The starting design was a 64-residue helical minibinder, set against alpha-ribazole phosphatase from Bacteroidales. Every structure and binding effect described here was computed, not measured.

Target sequence: MKITFVRHTTPMVHPGICYGQTDLTLADSFHTEAEQVGSKLQDLSFDAVYSSPLKRCLALAHFCGFNNPIVDNRLMELNFGVWEMCAWDTITDPQLELWFQDWVNEKPTGGESYVELFRRVSYFLNELISKKYHHVCIFTHAGVMRAARVFFTKQPMSSEFDVKLNYGDTLSFDL

Starting design: QVDPELFTKMMKELLKFVREGGDEESLEERLVEIFEENGITDEEEAREMYRKMMQVFRFLKDLG

The predicted pose of the binder on its target:
Amino acid sequence: MKITFVRHTTPMVHPGICYGQTDLTLADSFHTEAEQVGSKLQDLSFDAVYSSPLKRCLALAHFCGFNNPIVDNRLMELNFGVWEMCAWDTITDPQLELWFQDWVNEKPTGGESYVELFRRVSYFLNELISKKYHHVCIFTHAGVMRAARVFFTKQPMSSEFDVKLNYGDTLSFDL
Amino acid sequence: QVDPELFTKMMKELLKFVREGGDEESLEERLVEIFEENGITDEEEAREMYRKMMQVFRFLKDLG
Repeated sequence: MKITFVRHTTPMVHPGICYGQTDLTLADSFHTEAEQVGSKLQDLSFDAVYSSPLKRCLALAHFCGFNNPIVDNRLMELNFGVWEMCAWDTITDPQLELWFQDWVNEKPTGGESYVELFRRVSYFLNELISKKYHHVCIFTHAGVMRAARVFFTKQPMSSEFDVKLNYGDTLSFDL
Repeated sequence: QVDPELFTKMMKELLKFVREGGDEESLEERLVEIFEENGITDEEEAREMYRKMMQVFRFLKDLG
């Protein structure tokens, strides 16, 4: 079984704005970025396609020719709670510094920790593996892709935040 | 021994750099200046704080 993750393209948001599950619109670069993603996928055959429900993932899946992906809420980015759509430098919540010290275990106020995100992604991946697909494509977010690397490599979650992920990146695992 | 006021000052500079679209090299230079201005008493703790600040910066730049 092979699983290919695709990170969405650049969203329309100013630098330094906190977002996660906020359903942002597409940036002007969408078509250029989506063409590059499509070229990475064009010679691959998938017997299932999944997507985060967020527009930036669904639009990319549709652009790549996957008109009816299976939508799953467990594939959404980290929930940043009350910090979402605030500029990072304007957040006065005392929890912000605690979260920066240990975002694996601490959570944004009203949001979720990366351990909680890892738990929901792990449930999704265990369920997916039981379906015994040959090759699955998953349109999702950086946090979910980091959780997937932890799930398959058994490395500590803290080490995954040193790994760079770019918009439109693909990541594959052979089972 | 990490000074809580130093940590807060460094985080404020980091978040400002993220807001302005600043690059990693400029942030590294500013963090070194903050360390020098505040007199570092423990080289190991200063190195760990620097590493943490760069990790947070890279994470926020890659956030999606």

The binder's first helix lay along target W88, D89, E97 and F100. Its third helix met an aromatic patch that included target W99, W103 and F161, and its short tail reached toward target R7, H8 and H141. Each round edited the template, meaning the best design so far, and was compared with it.

## Round 1: positions 62 and 64

The first edits were D to S at position 62 and G to Q at position 64. Binder D62 had hydrogen-bonded through its backbone to target R7, and G64 to target H8 and H141.

Predicted binding was about the same, so the template stayed. The serine added a hydrogen bond to target R146, while the glutamine settled against target C18, Y19 and F80 but lost H141. Gains and losses may have balanced.

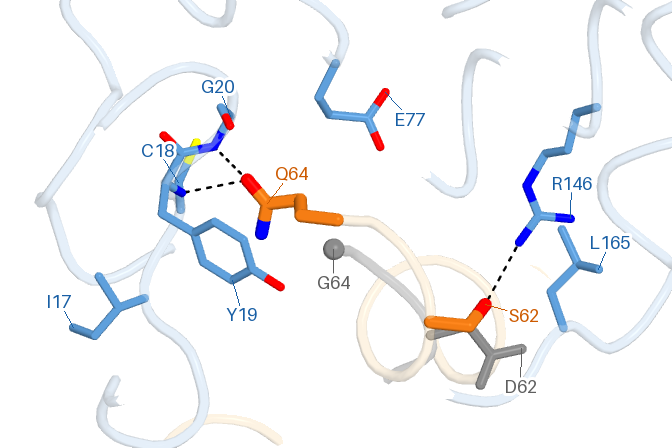
G64Q and D62S near target C18, Y19 and R146, with old side chains gray, new ones orange and target residues blue. Throughout, dashed lines are the polar contacts of just the one model drawn; only those that persist from model to model count as bonds in the text.

## Round 2: positions 55 and 63

Next came Q to S at position 55 and L to M at position 63. Binder Q55 had touched target W103 and D162, and L63 had rested on target F80 and W88.

The pair came out level in the prediction and was dropped. The serine still hydrogen-bonded to target D162, and the methionine lay against target E77, F80, G143 and F161, apparently an adequate nonpolar substitute for leucine.

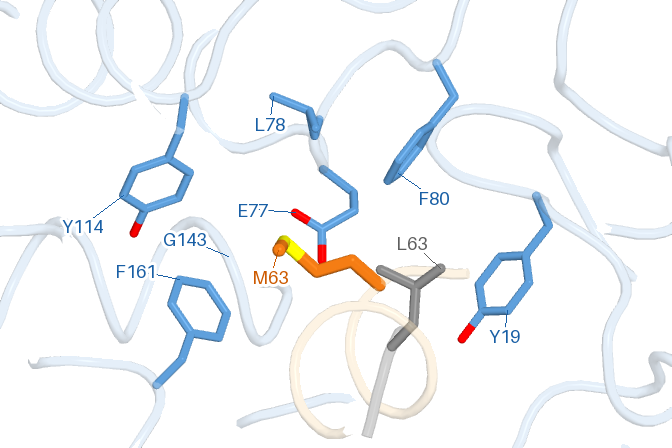
L63M among target E77, F80, G143 and F161.

## Round 3: positions 62 and 64

This round combined D to G at position 62 with G to Q at position 64, where the binder's backbone had bonded to target R7, H8 and H141.

Predicted binding hardly moved, and neither edit was kept. The backbone at 62 switched to target R146, and the glutamine again lay against target C18, Y19 and F80, with no evident net benefit.

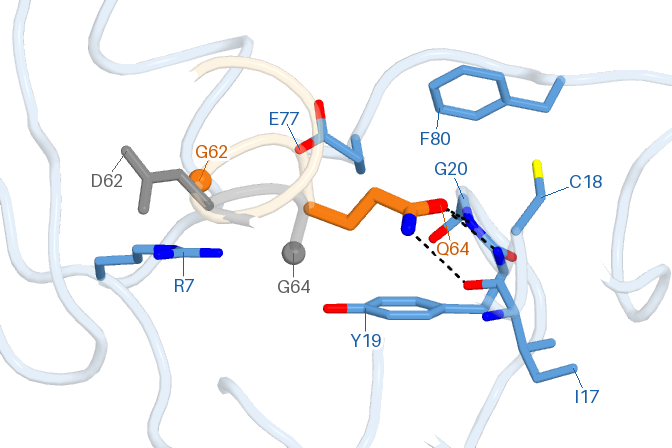
G64Q and D62G beside target R7, C18, Y19 and F80.

## Round 4: position 15

The lone edit was L to D at position 15. In the binder's first helix, this leucine had nestled against target W88, D89 and F100.

The variant was predicted to bind far worse and was discarded. It could not be placed reliably on the target, so its contacts were unknown. Aspartate probably suited this spot poorly, putting a negative charge between aromatic rings and beside the acidic target D89.

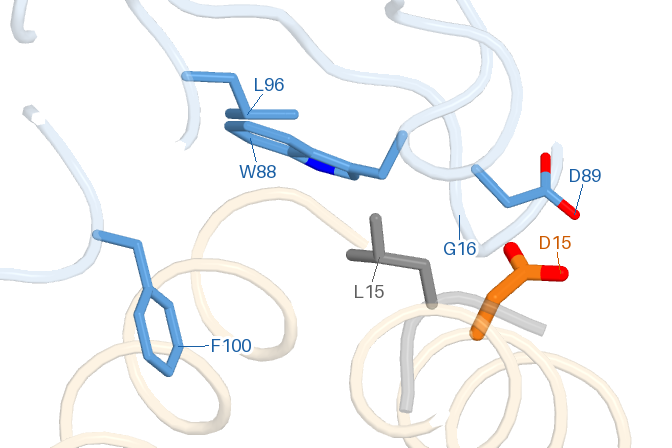
L15D with target W88, D89 and F100.

## Round 5: positions 7 and 63

The edits were F to A at position 7 and L to K at position 63. Binder F7 had leaned on target E97 and Q101, and L63 on target F80 and W88.

This design came out behind in the prediction and was set aside. The alanine only grazed target F100. The lysine formed a salt bridge with target E77 but left W88, and the ion pair may not have repaid the cost of partly burying a charge.

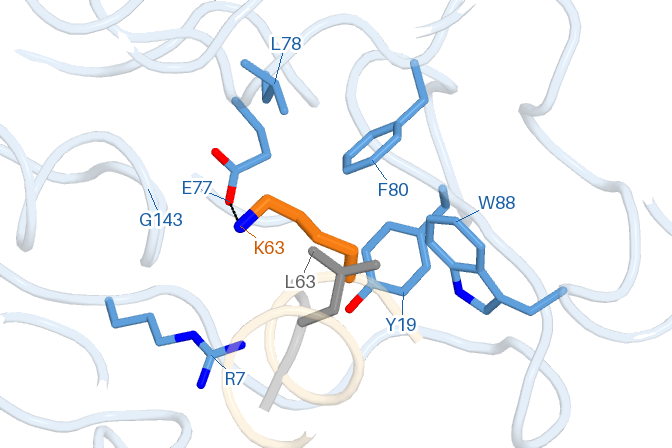
L63K near target E77, F80 and W88.

## Round 6: positions 7 and 52

F to A at position 7 returned, now with K to R at position 52. Binder F7 had met target E97 and Q101, while K52 had touched Q101 and hydrogen-bonded to the backbone of target F100.

Predicted binding was essentially unchanged, as was the template. The arginine preserved that hydrogen bond, and the alanine had no lasting contact. Since losing the ring was tolerated here, the lysine at 63 became the likelier cause of the previous result.

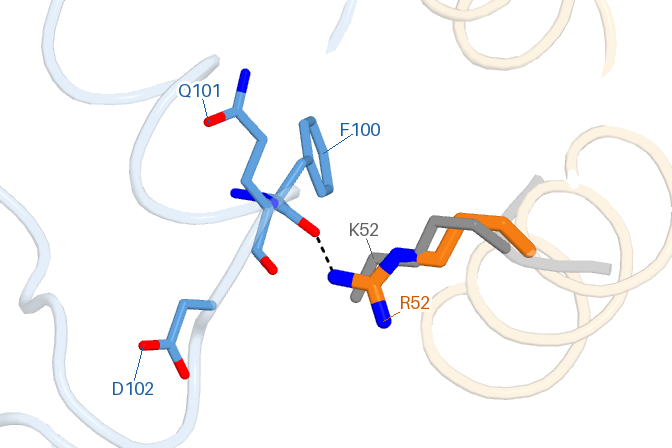
K52R beside target F100 and Q101.

## Round 7: position 62

D to G at position 62 was tried alone. The aspartate's contact had been a backbone hydrogen bond to target R7.

The edit was predicted to boost binding and entered the template. The glycine itself only brushed target R7, A142 and R146, but binder G64 gained backbone hydrogen bonds to target R7, E77 and A142. Removing the aspartate may have let the tail seat better, a benefit that the glutamine at 64 seemed to have cancelled in round 3.

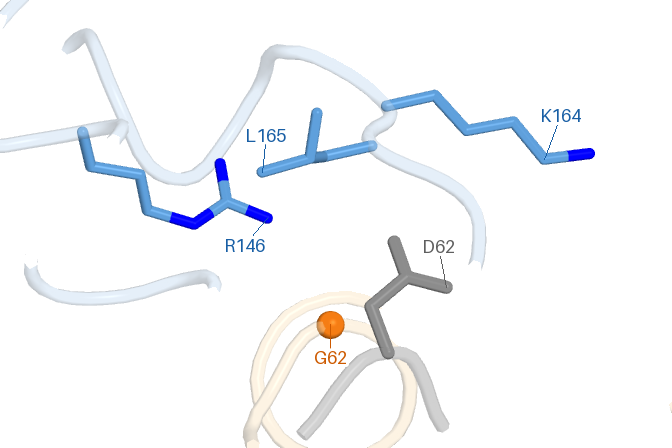
D62G near target R146, K164 and L165.

## Round 8: positions 62 and 63

Here the edits were G to E at position 62 and L to K at position 63. Binder G62 had been in light contact with target R7, A142 and R146, and L63 had sat on target F80 and W88.

The prediction put this pair far behind, and it was dropped. The lysine again paired with target E77 but lost both aromatic rings, while binder G64 lost its bonds to target R7, H8 and E77. Two long, charged side chains probably displaced the tail, though their shares could not be separated.

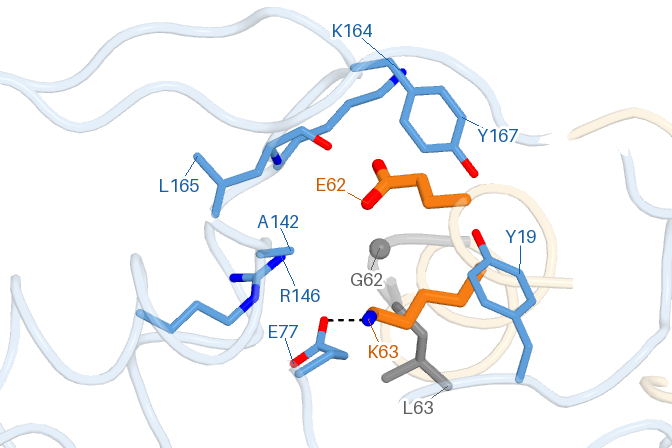
L63K and G62E with target Y19, E77, R146 and Y167.

## Round 9: positions 35 and 58

This round made F to L at position 35, in the binder's second helix, and R to K at position 58, in its third. Neither old residue had been in sustained contact with the target.

The design was predicted to bind better and became the template. The leucine stayed off the interface, and the lysine just reached target R146, F161 and D162. The first helix's contacts shifted, with binder F7 and T8 now on target F100, but nothing clearly explained the gain or singled out either edit.

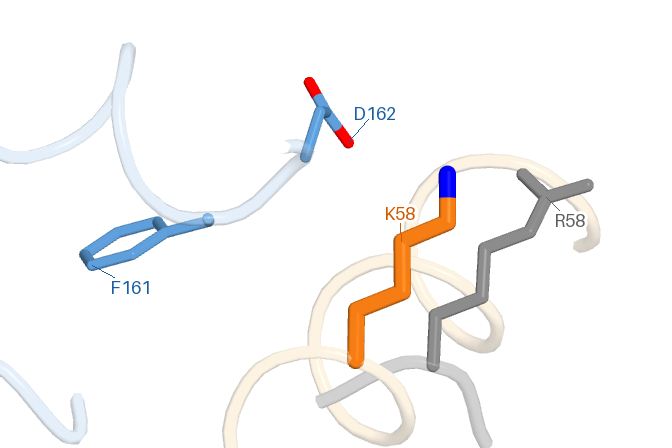
R58K next to target F161 and D162.

## Round 10: positions 5 and 8

The first helix received E to D at position 5 and T to S at position 8. Binder E5 had skimmed target E97, and T8 had pressed on target F100.

Together they were predicted to diminish binding sharply, and were not kept. The aspartate had no stable contact, and the serine traded target F100 for a hydrogen bond to E97. Binder P4 and K12 also lost contacts. Losing threonine's methyl group may have loosened the helix's fit, although neither edit was tested alone.

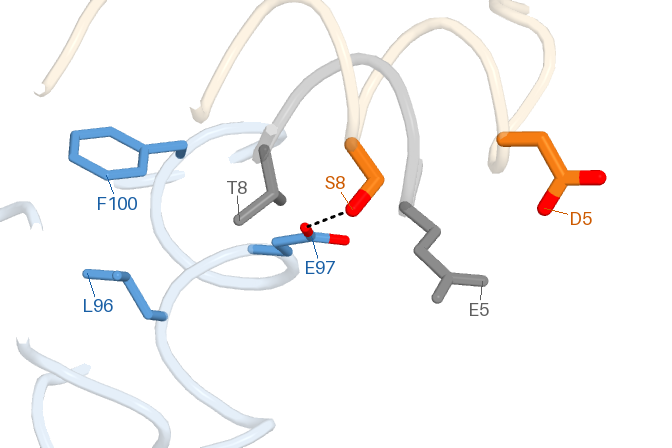
T8S and E5D near target L96, E97 and F100.

## Round 11: positions 7 and 62

F to L at position 7 was paired with G to N at position 62. Binder F7 had rested on target F100, and the backbone of G62 had bonded to target R7.

The prediction showed a near tie, leaving the template in place. The leucine only grazed target Q101, and the asparagine's backbone bonded to target R146. Position 62 thus seemed able to accept a small, neutral side chain.

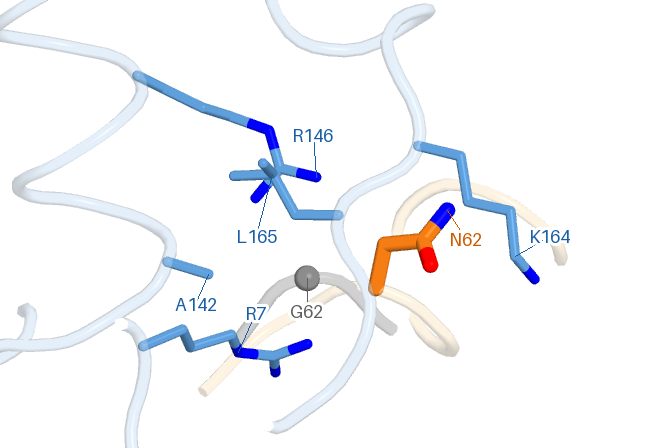
G62N beside target R7, A142 and R146.

## Round 12: position 61

The edit was K to Q at position 61. The lysine had bonded through its backbone to target R7, with its positive charge close to that of target K164.

Predicted binding held steady, and the lysine stayed. Glutamine kept the backbone bond and removed the like-charge pairing, which suggested that the repulsion had cost little.

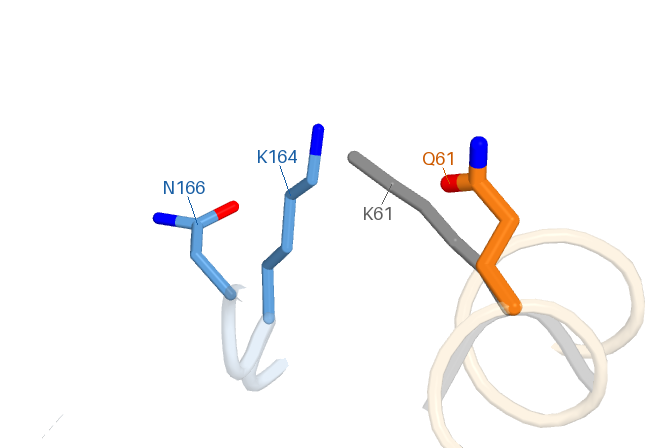
K61Q near target K164 and N166.

## Round 13: positions 4 and 64

The edits were P to F at position 4 and G to I at position 64. Binder P4 had lain against target E97 and Q101, and in this template the backbone of G64 had bonded to target Y19.

The variant was predicted to bind worse and was discarded. The phenylalanine kept proline's partners, while the isoleucine leaned on target Y19 and added backbone bonds to target R7 and Y167. These contacts did not account for the decline.

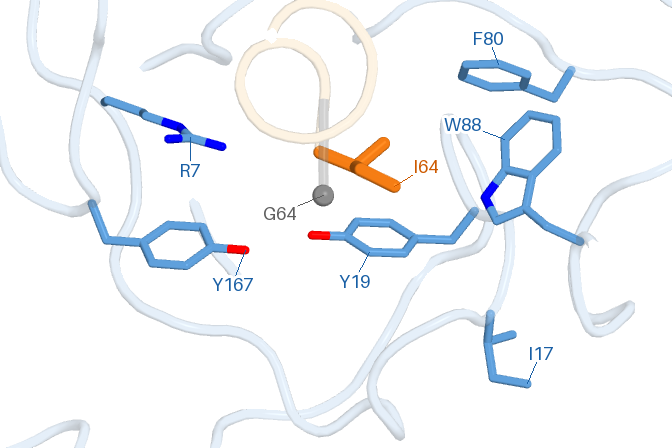
G64I among target R7, Y19 and Y167.

## Round 14: position 64

G to V at position 64 followed, replacing the same glycine, whose backbone had bonded to target Y19.

It came out about even in the prediction and was not adopted. Valine made the same contacts as isoleucine, so a branched side chain could apparently fit. The previous loss might have come from isoleucine's extra bulk or from the phenylalanine at 4.

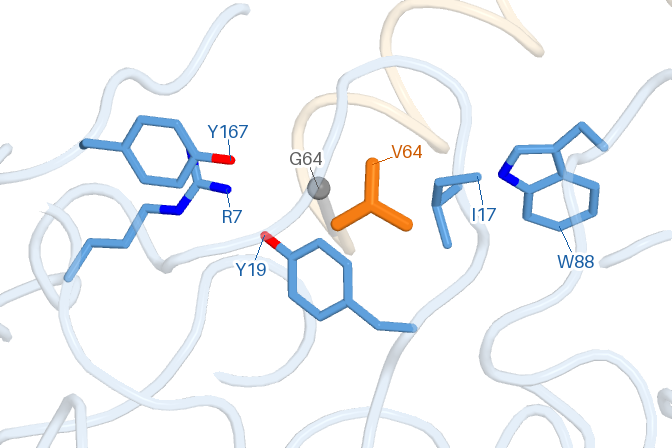
G64V with target R7, Y19 and Y167.

## Round 15: position 4

This round tested P to K at position 4, where the proline had touched target E97 and Q101.

The prediction registered no real change, and the proline remained. Lysine met the same residues without forming a salt bridge to target E97, suggesting that a positive charge had little to offer here.

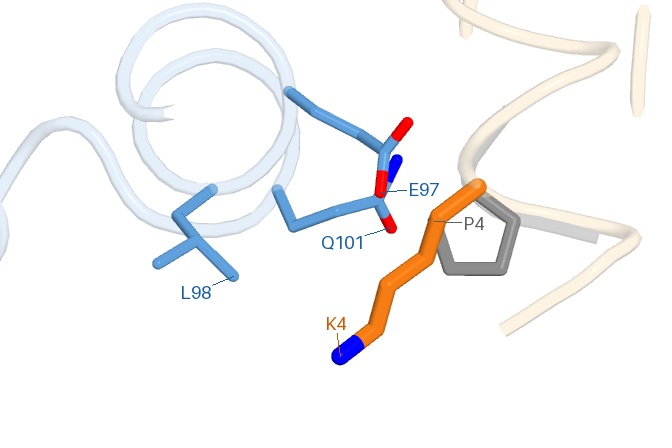
P4K beside target E97 and Q101.

## Round 16: positions 15 and 60

The edits were L to V at position 15 and L to H at position 60. Both leucines had rested on target W88, and binder L60 also on target W99.

Binding was predicted to be much worse, so both leucines stayed. The valine still reached target W88, as well as D89. The histidine hydrogen-bonded to W88 but lost W99. A shorter side chain and a more polar one probably weakened this hydrophobic cluster, though either could have dominated.

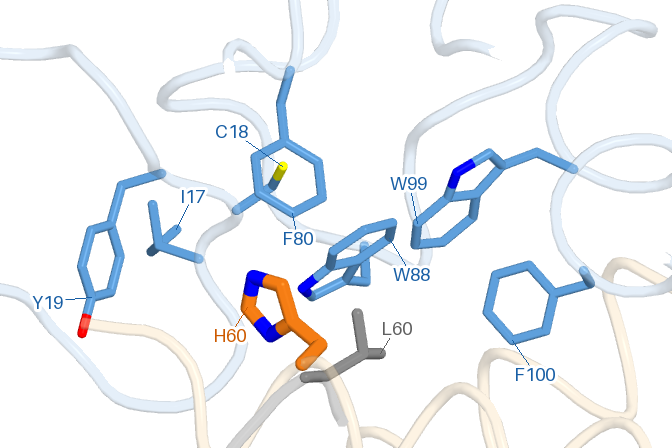
L60H among target F80, W88, W99 and F100.

## Round 17: positions 7 and 63

F to M at position 7 came with L to R at position 63. Binder F7 had contacted target F100, and L63 target E77 and F80.

The pair fell behind in the prediction and was dropped. The methionine only skimmed target F100 and Q101, while the arginine kept leucine's partners and hydrogen-bonded to the backbone of target I17 and Y19. Given the earlier tolerance at position 7, another positive charge at 63 was the likelier cause.

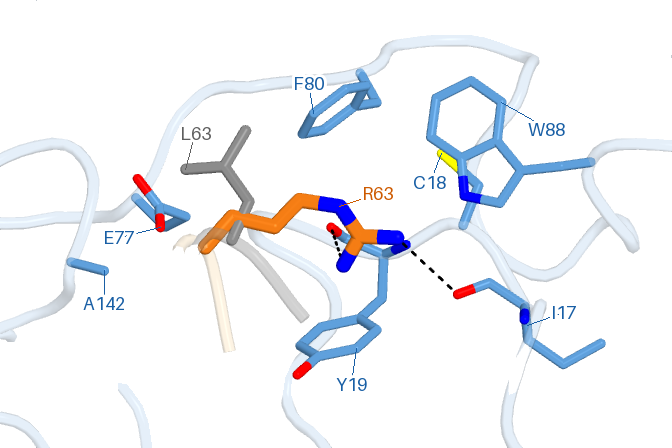
L63R near target I17, Y19, E77 and F80.

## Round 18: position 24

The edit was E to Y at position 24, in the binder's second helix. The glutamate had made only glancing contact with target K164.

Predicted binding was much the same, and the template stood. The tyrosine found no lasting partner, probably because this position lay at the fringe of the interface.

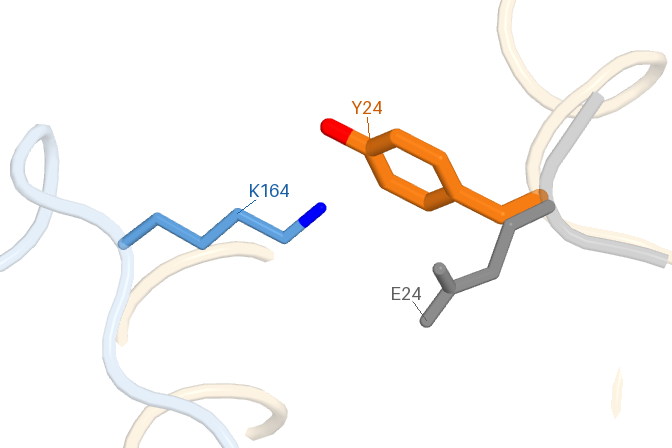
E24Y with target K164.

## Round 19: positions 49 and 55

The third helix received M to T at position 49 and Q to S at position 55. Binder M49 had made no persistent target contact, and Q55 had leaned on target F161.

This design came out ahead in the prediction, and both edits were kept. The threonine stayed off the target and the serine just brushed target W103. Nearby, binder K58 gained a salt bridge with target D162, and the backbones of binder G62 and L63 bonded to target R146 and R7, respectively. The helix may have settled closer, but serine at 55 had brought no gain in round 2's pairing, so the credit remained shared.

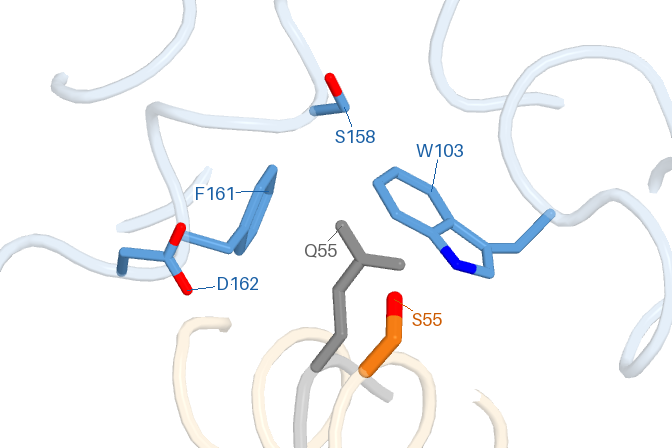
Q55S beside target W103, F161 and D162.

## The final design and what the target wants

The best design overall came from round 19 and carried F35L, M49T, Q55S, R58K and D62G. It was predicted to bind far better than the start, with a confidently modelled interface.

Final design: QVDPELFTKMMKELLKFVREGGDEESLEERLVEILEENGITDEEEARETYRKMMSVFKFLKGLG

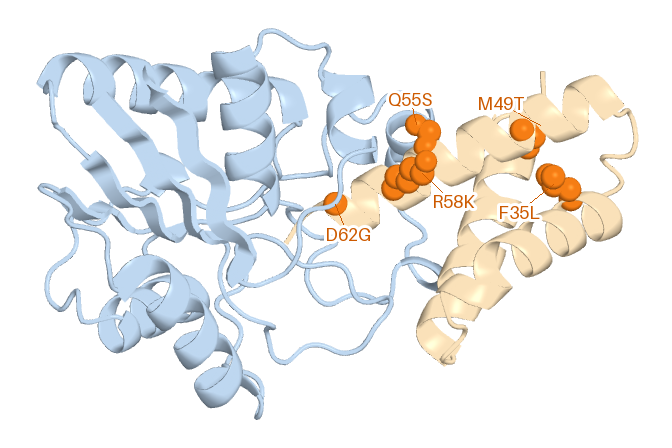
The final complex, with the target pale blue, the binder pale orange and side chains that differ from the start as orange spheres.

The predictions favored a nonpolar center against the target's aromatic residues: binder L15 and L60 on target W88, and binder T8, M11 and V56 on target F100. Binder F59, never edited, lay against target W99, W103, Y114 and F161. Around this center, binder R19 and K58 formed salt bridges with target D89 and D162, though neither bridge was tested alone.

At the tail, the predictions favored glycine at 62, leucine or methionine at 63, and a backbone able to hydrogen-bond with target R7, H8 and R146. No replacement improved on glycine at 64. Binder positions 7, 24, 52 and 61 appeared more forgiving.

The clearest thing to avoid was aspartate at 15. Designs with a positive charge at 63 also consistently fell behind, as did the pairings of valine at 15 with histidine at 60, aspartate at 5 with serine at 8, and phenylalanine at 4 with isoleucine at 64. Across these predictions, keeping nonpolar side chains on the target's aromatic rings tended to count for more than adding a hydrogen bond or salt bridge.